Engineer: The target is a putative PIN-family toxin component of a toxin-antitoxin system from PVC group bacteria, possibly just one domain.

Target sequence: MKQLPRIVIDTNVFLSALRSRQGASSKLLSQVGDKRFVTCISAPLIFEYEATAKREQRPKKPAEKDIDDILDYLCAVGEAVKTSYLWRPMAKDPQDEMLVELAVAGGCGRIITFNKRDLPDVGRIGIKLQTPKEFLMEMEK

Starting nanobody: QVQLVESGGGLVQAGGSLRLSCAASGFTEPILRMAWYRQAPGKEREWVAAIIVSSGSTKYADSVKGRFTISRDNAKNTVYLQMNSLKPEDTAVYYCYVLSWGSYWGQGTQVTVSA

Predicted starting complex, target first:
């Protein structure tokens, strides 16, 4: 039996799906819960999604009720992971540190993000950084 | 243009059954979740059942669990609500709901359950 990929989705990918609803980010998020992969979430990550999406000021921002419904969807289809406090941070941004902590705690081999350059070198601990498009293409092979 | 069209409502005796349908068309964005809500006169609209498109997972309100079944057609963007063992308190306008990076509502179909 092939082990399913386990992933963490960065907030910038979630926001991208809200802005470009026919793109790779939207396609990926619509497939969370598909039996081909597991998506790990944590309370801090969901709070960041909520805060960032509701705070963003742009044309055609989704209503707060719609953001709530989308987050409820992600909580229903994602695998909840309890994160522990990191003793020594790996990332220079506390929000990126939270993302790495979730990936480690959830046994996730992949973080899906547009921000590959600013994350620490997580390859040393076996975590691959991919864009939504890169991950989706890998799933198609 | 997005359209949600409900059908299958009507008048039925207590203990009877009805099957509601909601045909979803015009979506160019992925559909995340489909659901049924209902609203009795003078009451708040309430959630009844939901199905998650990616996983096929279903959830039900406690008041309908074991009596109602939500399902989707494999070949169509059509969601169904099979309602069995109907009670007078199930009388309401039933609304189709689709979550697709925004909320979409049908016009509603009346279900009336006589004692």
């Amino acid at each position: 039996m092939k082990q399913l990929p386990r992933i963490v989705i960065d907030t910038n990918v979630f926001l991208s799906a809200l802005r470009s609803r026919q793109g790779a980010s939207s396609k990926l998020l619509s497939q969370v819960g598909d039996k081909r992969f597991v998506t790990c979430i944590s309370a801090p990550l969901i709070f960041e999604y909520e805060a960032t999406a509701k705070r963003e000021q742009r044309p055609k921002k989704p209503a707060e009720k719609d953001i709530d419904d989308i987050l409820d969807y992600l909580c229903a289809v994602g695998e909840a992971v309890k994160t522990s406090y990191l003793w020594r941070p790996m990332a220079k941004d506390p929000q990126d540190e939270m993302l790495v902590e979730l990936a480690v705690a959830g046994g996730c081999g992949r973080i899906i993000t547009f921000n590959k350059r600013d994350l620490p070198d997580v390859g040393r601990i076996g975590i691959k950084l991919q864009t939504p498009k890169e991950f989706l293409m890998e799933m198609e092979k | 243009q997005v359209q949600l069209v409900e059908s299958g409502g009507g008048l039925v005796q207590a203990g009877g059954s009805l099957r509601l349908s909601c045909a979803a068309s015009g979506f160019t964005e992925p559909i995340l979740r489909m659901a049924w809500y209902r609203q009795a006169p003078g009451k708040e609209r309430e959630w009844v059942a939901a199905i998650i498109v990616s996983s096929g997972s279903t959830k039900y309100a406690d008041s309908v669990k074991g009596r109602f079944t939500i399902s989707r057609d494999n070949a169509k963007n059509t969601v169904y609500l099979q309602m069995n063992s109907l009670k007078p308190e199930d009388t309401a306008v039933y609304y189709c709901y689709v979550l697709s990076w925004g909320s979409y509502w049908g016009q509603g179909t009346q279900v009336t359950v006589s004692a």

Where is the site?

Analyst: It spans mainly target helices and loops from A17 to D34 and from P62 to V77, mixing hydrophobic and charged side chains. Numbering is sequential along each chain, not by an antibody scheme. No binder here has been made or tested, and structures and binding effects alike are predictions.

Engineer: The first trial is L32S, in CDR1. What happens?

Analyst: Computed binding goes down sharply. In the parent, the best design so far, L32 rests against target S30 and Y73. The variant has no reliable placement, but small, polar serine probably cannot fill that space.

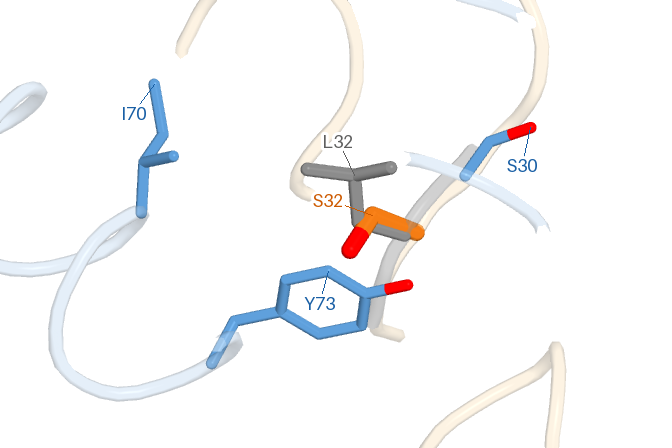
L32S overlaid on the parent's pose near target S30, I70 and Y73, with the old side chain gray, the new orange and target residues blue. Here and below, any dashes link polar atoms that lie close in one sampled model; the text counts only contacts that most of the models share.

Engineer: And L32I with Y97S, in CDR3?

Analyst: The pair is predicted to weaken binding greatly. It reshapes the leucine and shortens the side chain that hydrogen-bonds to target D69. With the pose uncertain, this trial cannot separate the two effects.

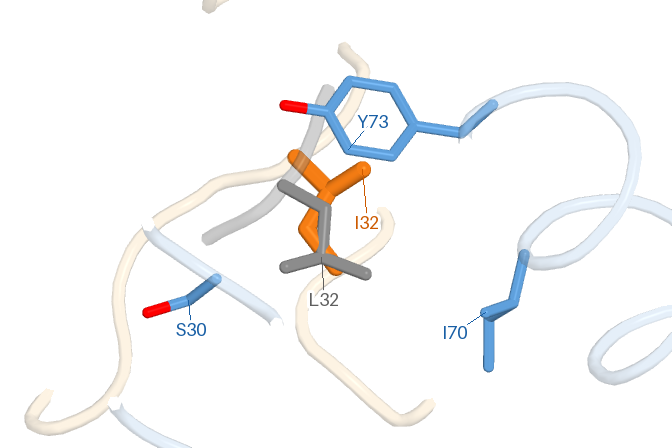
L32I with target S30, I70 and Y73.

Engineer: What about S55I, in CDR2, with Y97W?

Analyst: That variant is predicted to bind much worse and has no dependable pose. Binder S55 lies against target G33, where isoleucine may be too bulky, while tryptophan lacks Y97's hydroxyl. Either could be responsible.

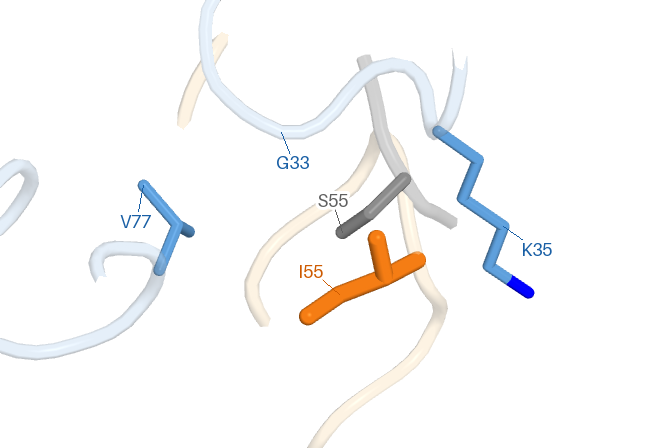
S55I with target G33, K35 and V77.

Engineer: How do P30A, in CDR1, and Y97F fare?

Analyst: Computed binding goes down, and the placement is doubtful. Alanine removes the rigid proline touching target S30, and phenylalanine cannot hydrogen-bond to target D69. Both losses may matter.

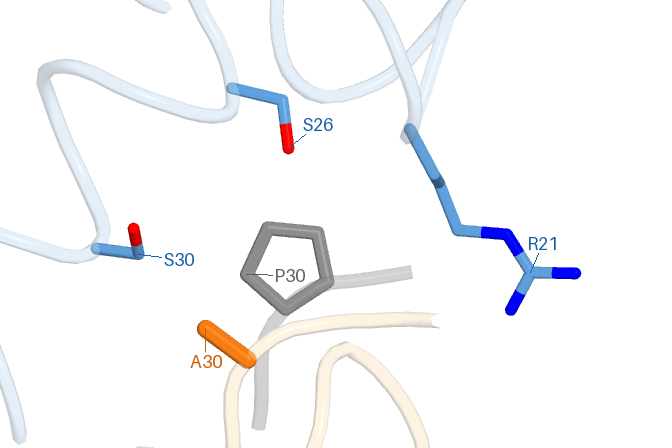
P30A with target R21, S26 and S30.

Engineer: Next is L32T with G102Y, in CDR3.

Analyst: Together they are predicted to weaken binding severely, leaving no trustworthy pose. Threonine is shorter and more polar than leucine, and tyrosine adds a ring where glycine only grazed target D66. Neither can be singled out.

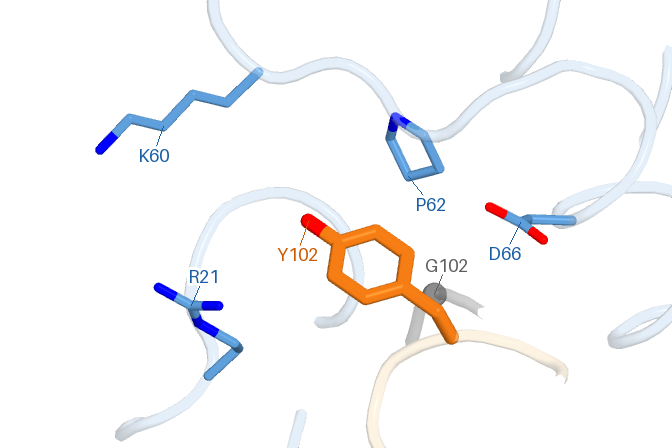
G102Y with target R21, K60, P62 and D66.

Engineer: What does L32I do alone?

Analyst: Computed binding drops steeply, again without a reliable pose. Isoleucine is as large and hydrophobic as leucine but branches nearer the backbone, so the spot beside target S30 and Y73 seems to need leucine's shape. This replacement alone could account for the earlier result with Y97S.

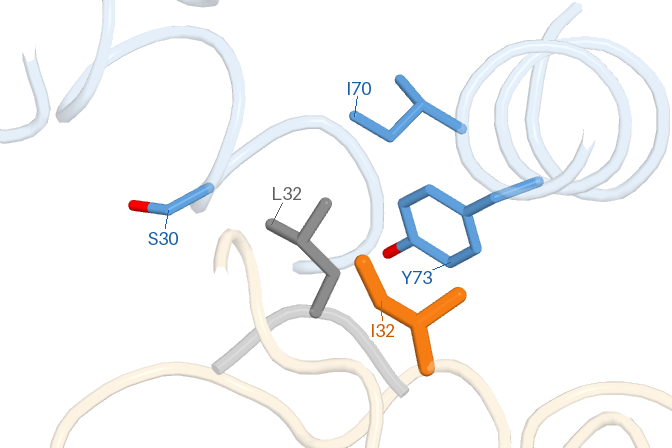
L32I with target S30, I70 and Y73.

Engineer: And P30Y?

Analyst: It is predicted to strengthen binding greatly, and becomes the parent. Proline touched only target S30, whereas tyrosine lies across Q22, S26, K27 and S30. A broad ring with a polar tip suits such a polar surface, apparently outweighing the loss of binder W101's hydrogen bond to target S26.

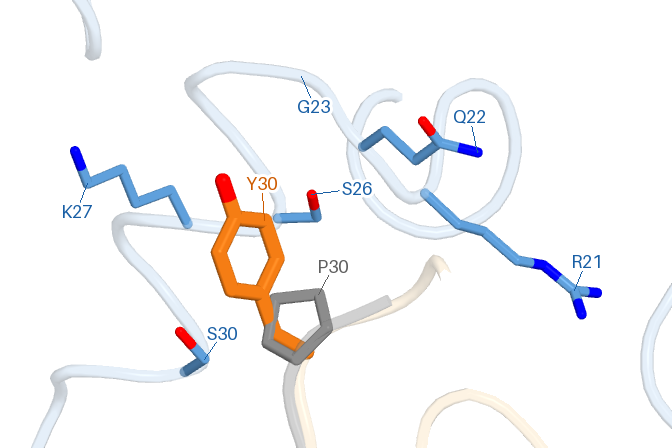
P30Y with target R21, Q22, G23, S26, K27 and S30.

Engineer: From there, Y30S with S55Q?

Analyst: Computed binding goes far down, and the pose becomes uncertain. Losing the ring's broad contact is a likely cause, though the longer glutamine beside target G33 may contribute.

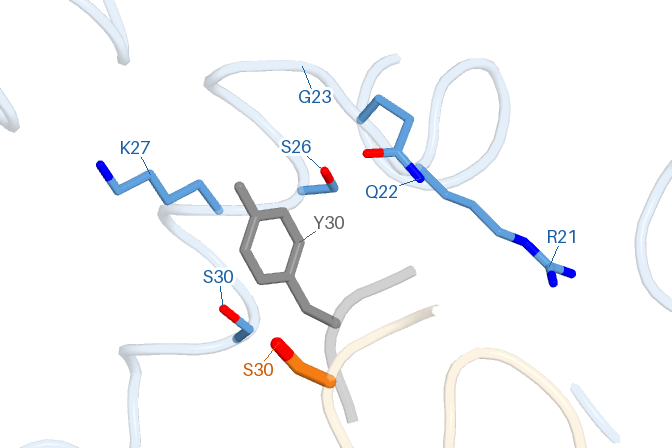
Y30S with target R21, Q22, G23, S26, K27 and S30.

Engineer: What about T28N and E29G in CDR1, plus W101F in CDR3?

Analyst: This combination is predicted to bind better and is carried forward. Binder N28 keeps threonine's hydrogen bond to target Q22 and nestles against it, while G29 gives up glutamate's salt bridge to target R21. F101 retains tryptophan's contacts with target A17, R21, S26, L29 and I70, losing L18. Binder Y104 gains a hydrogen bond to R21. No single replacement can take the credit.

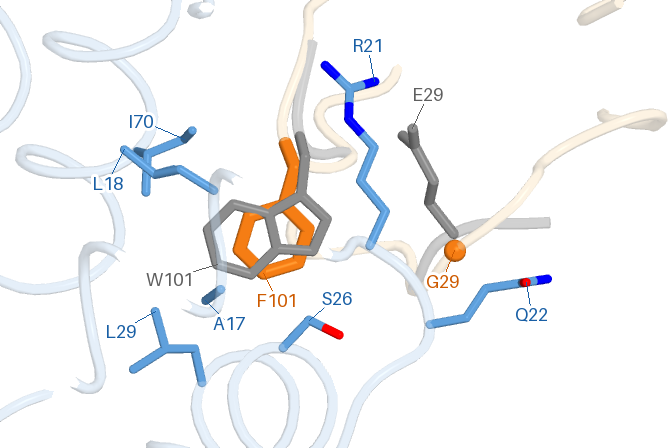
W101F and E29G with target A17, L18, R21, Q22, S26, L29 and I70.

Engineer: Then Y104E, in CDR3?

Analyst: Computed binding is essentially unchanged, so the parent stays. The hydrogen bond to target R21 disappears, and glutamate finds no lasting partner despite its opposite charge. That bond seems dispensable.

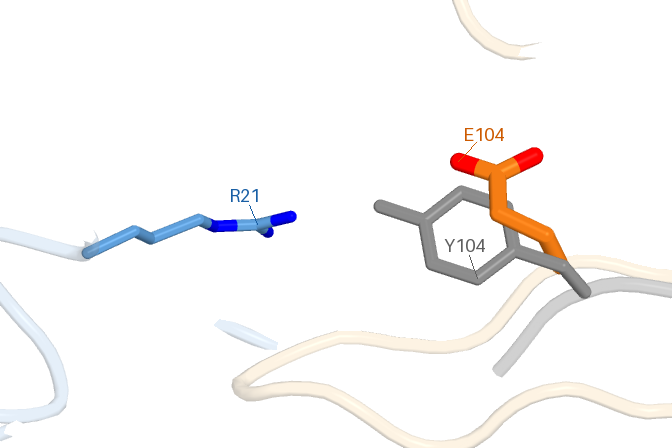
Y104E with target R21.

Engineer: How about S54Y and S55E in CDR2, with S103D in CDR3?

Analyst: They are predicted to weaken binding greatly, with no credible placement. Binder S54 touches target Q31 and hydrogen-bonds to the backbone of V32, so larger residues at 54 and 55 may crowd that edge. Binder S103 hydrogen-bonds to target D66, which could repel an aspartate.

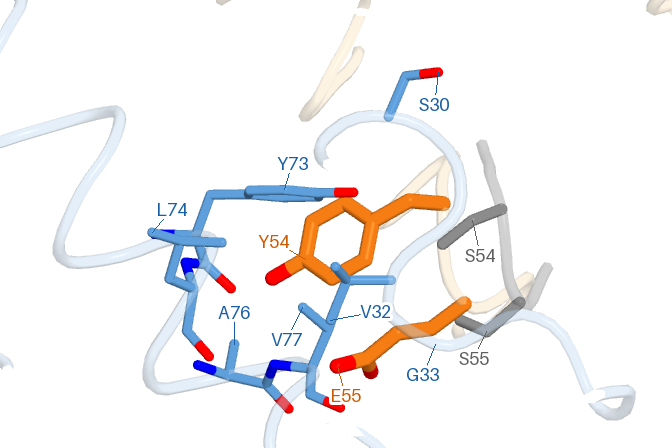
S54Y and S55E overlaid on the parent's pose near target S30, V32, G33, Y73 and V77.

Engineer: And S55N with F101L?

Analyst: The variant is predicted to bind far worse. Asparagine adds a hydrogen bond to the backbone of target G33, but leucine loses the ring's contacts with target A17 and L29, and binder L32 loses target I70. The thinner hydrophobic contact is the likelier cause, though it is not isolated.

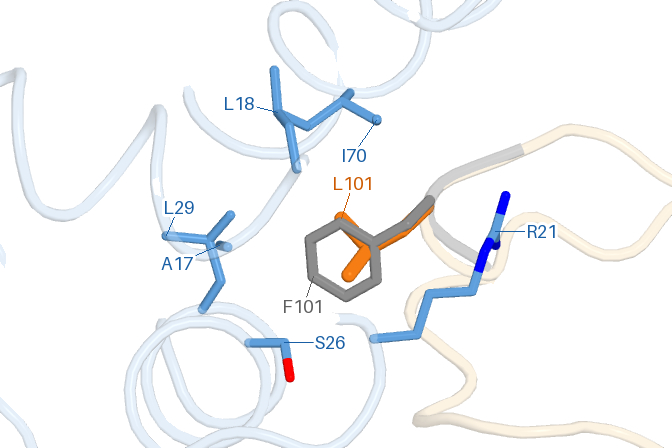
F101L with target A17, L18, R21, S26, L29 and I70.

Engineer: What does S57T do, in CDR2?

Analyst: Computed binding holds about level, and the parent stays. Neither side chain makes lasting contact with the target.

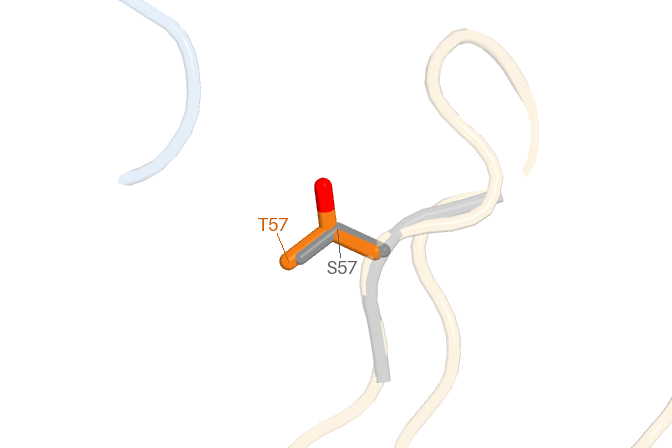
S57T, with no target residue near enough to draw.

Engineer: Next, R33Y in CDR1 with G102I?

Analyst: Computed binding goes up, making this the parent. Binder Y33 meets target Y73, where arginine had no stable contact, and I102 rests against target R21 and P62, covering more than glycine could. Binder N28 gains a backbone hydrogen bond to target Q22, while F101 loses its own to R21. Either or both of the new side chains may explain the gain.

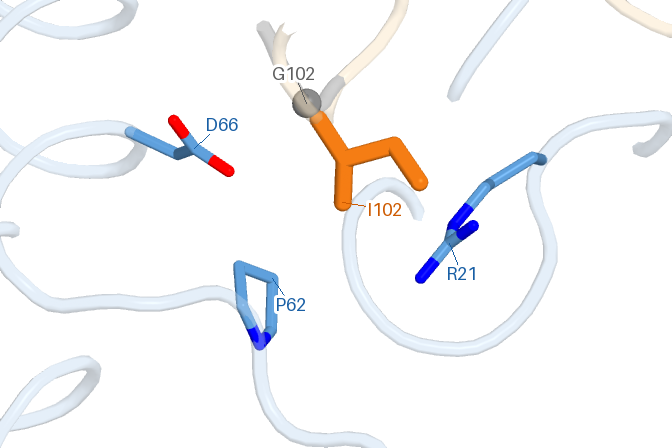
G102I with target R21, P62 and D66.

Engineer: And L99R, in CDR3?

Analyst: It is predicted to weaken binding drastically. Leucine sat against target D69 and I70. With arginine the nanobody adopts a different pose, touching target I46 and L71 and forming a salt bridge with D72. The original spot probably cannot accommodate a long, charged side chain.

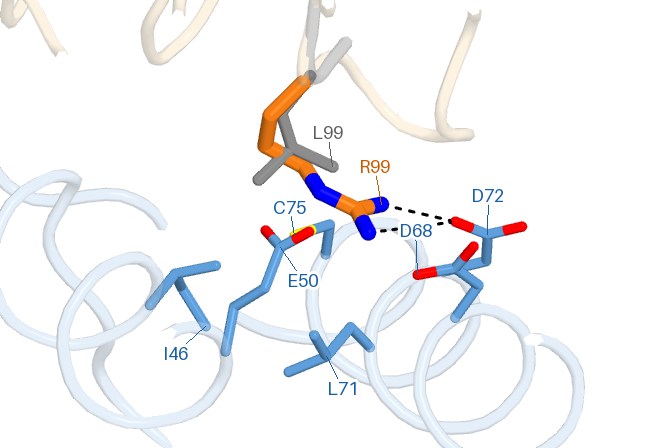
L99R near target I46, L71 and D72, with the parent laid onto the new pose.

Engineer: What about Y97I with F101P?

Analyst: Computed binding falls a long way, and no pose is reliable. Isoleucine cannot hydrogen-bond to target D69, and proline removes the ring at 101 while constraining the loop. Their shares are unknown.

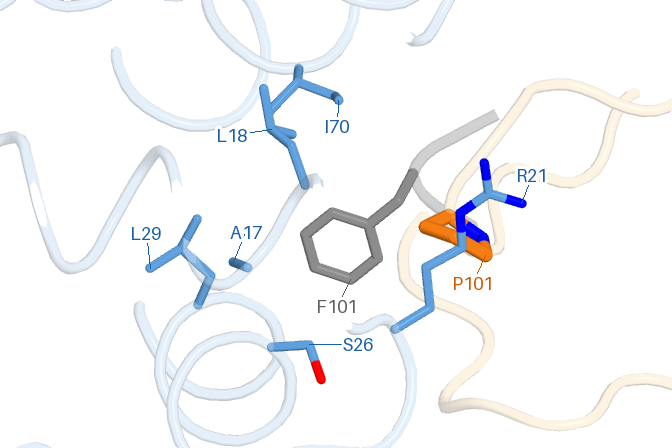
F101P overlaid on the parent's pose near target A17, L18, R21, S26, L29 and I70.

Engineer: And Y33R, Y97Q and F101S together?

Analyst: That design is predicted to bind much worse. Binder R33 trades target Y73 for a salt bridge with D69, and Q97 keeps the hydrogen bond to D69. S101 touches only target L18 and R21, I102 loses R21, and CDR1's contacts shift. The polar bonds apparently cannot replace the lost aromatic contacts.

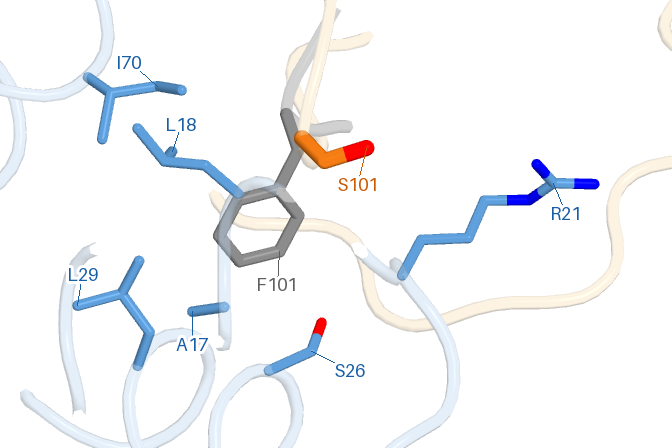
F101S with target A17, L18, R21, S26, L29 and I70.

Engineer: What does F101Y give?

Analyst: Computed binding scarcely moves, so phenylalanine stays. Tyrosine keeps the ring's contacts, reaches target L18 and hydrogen-bonds to the backbone of target S26. The ring seems to matter more than these additions.

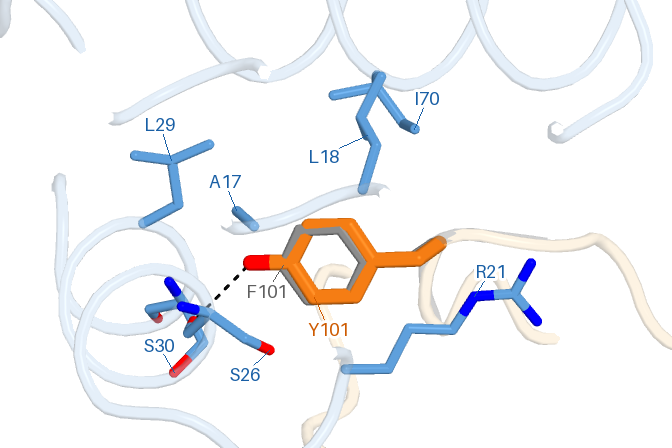
F101Y with target A17, L18, R21, S26, L29, S30 and I70.

Engineer: Which design is best overall?

Analyst: The one carrying T28N, E29G, P30Y, R33Y, W101F and G102I. It is predicted to bind far better than the start, with a confidently modelled interface.

Final sequence: QVQLVESGGGLVQAGGSLRLSCAASGFNGYILYMAWYRQAPGKEREWVAAIIVSSGSTKYADSVKGRFTISRDNAKNTVYLQMNSLKPEDTAVYYCYVLSFISYWGQGTQVTVSA

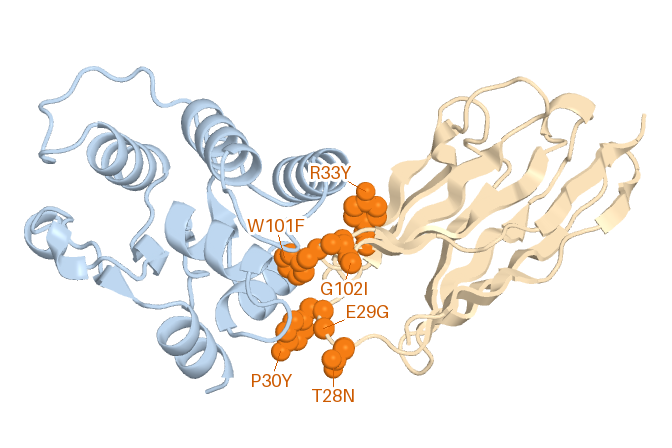
The final complex, with the target pale blue, the binder pale orange and side chains differing from the start as orange spheres.

Engineer: So what does this target want from a binder?

Analyst: The predictions favor tyrosine at binder position 30, across target Q22, S26, K27 and S30, and leucine at 32, against target S30, I70 and Y73. They favor leucine at 99 beside target I70, and an aromatic ring at 101 among target A17, L29 and I70. Binder Y33 and I102 extend the contact, though their support comes only as a pair.

Binder Y97 and S103 hydrogen-bond to target D69 and D66 and look worth keeping, as do the serines at 54 and 55, but all four were replaced only in combinations. Positions 57 and 104 tolerate the replacements tried. The predictions argue against serine or early branching at 32, arginine at 99, and giving up the rings at 30 or 101, even when new polar bonds appear elsewhere.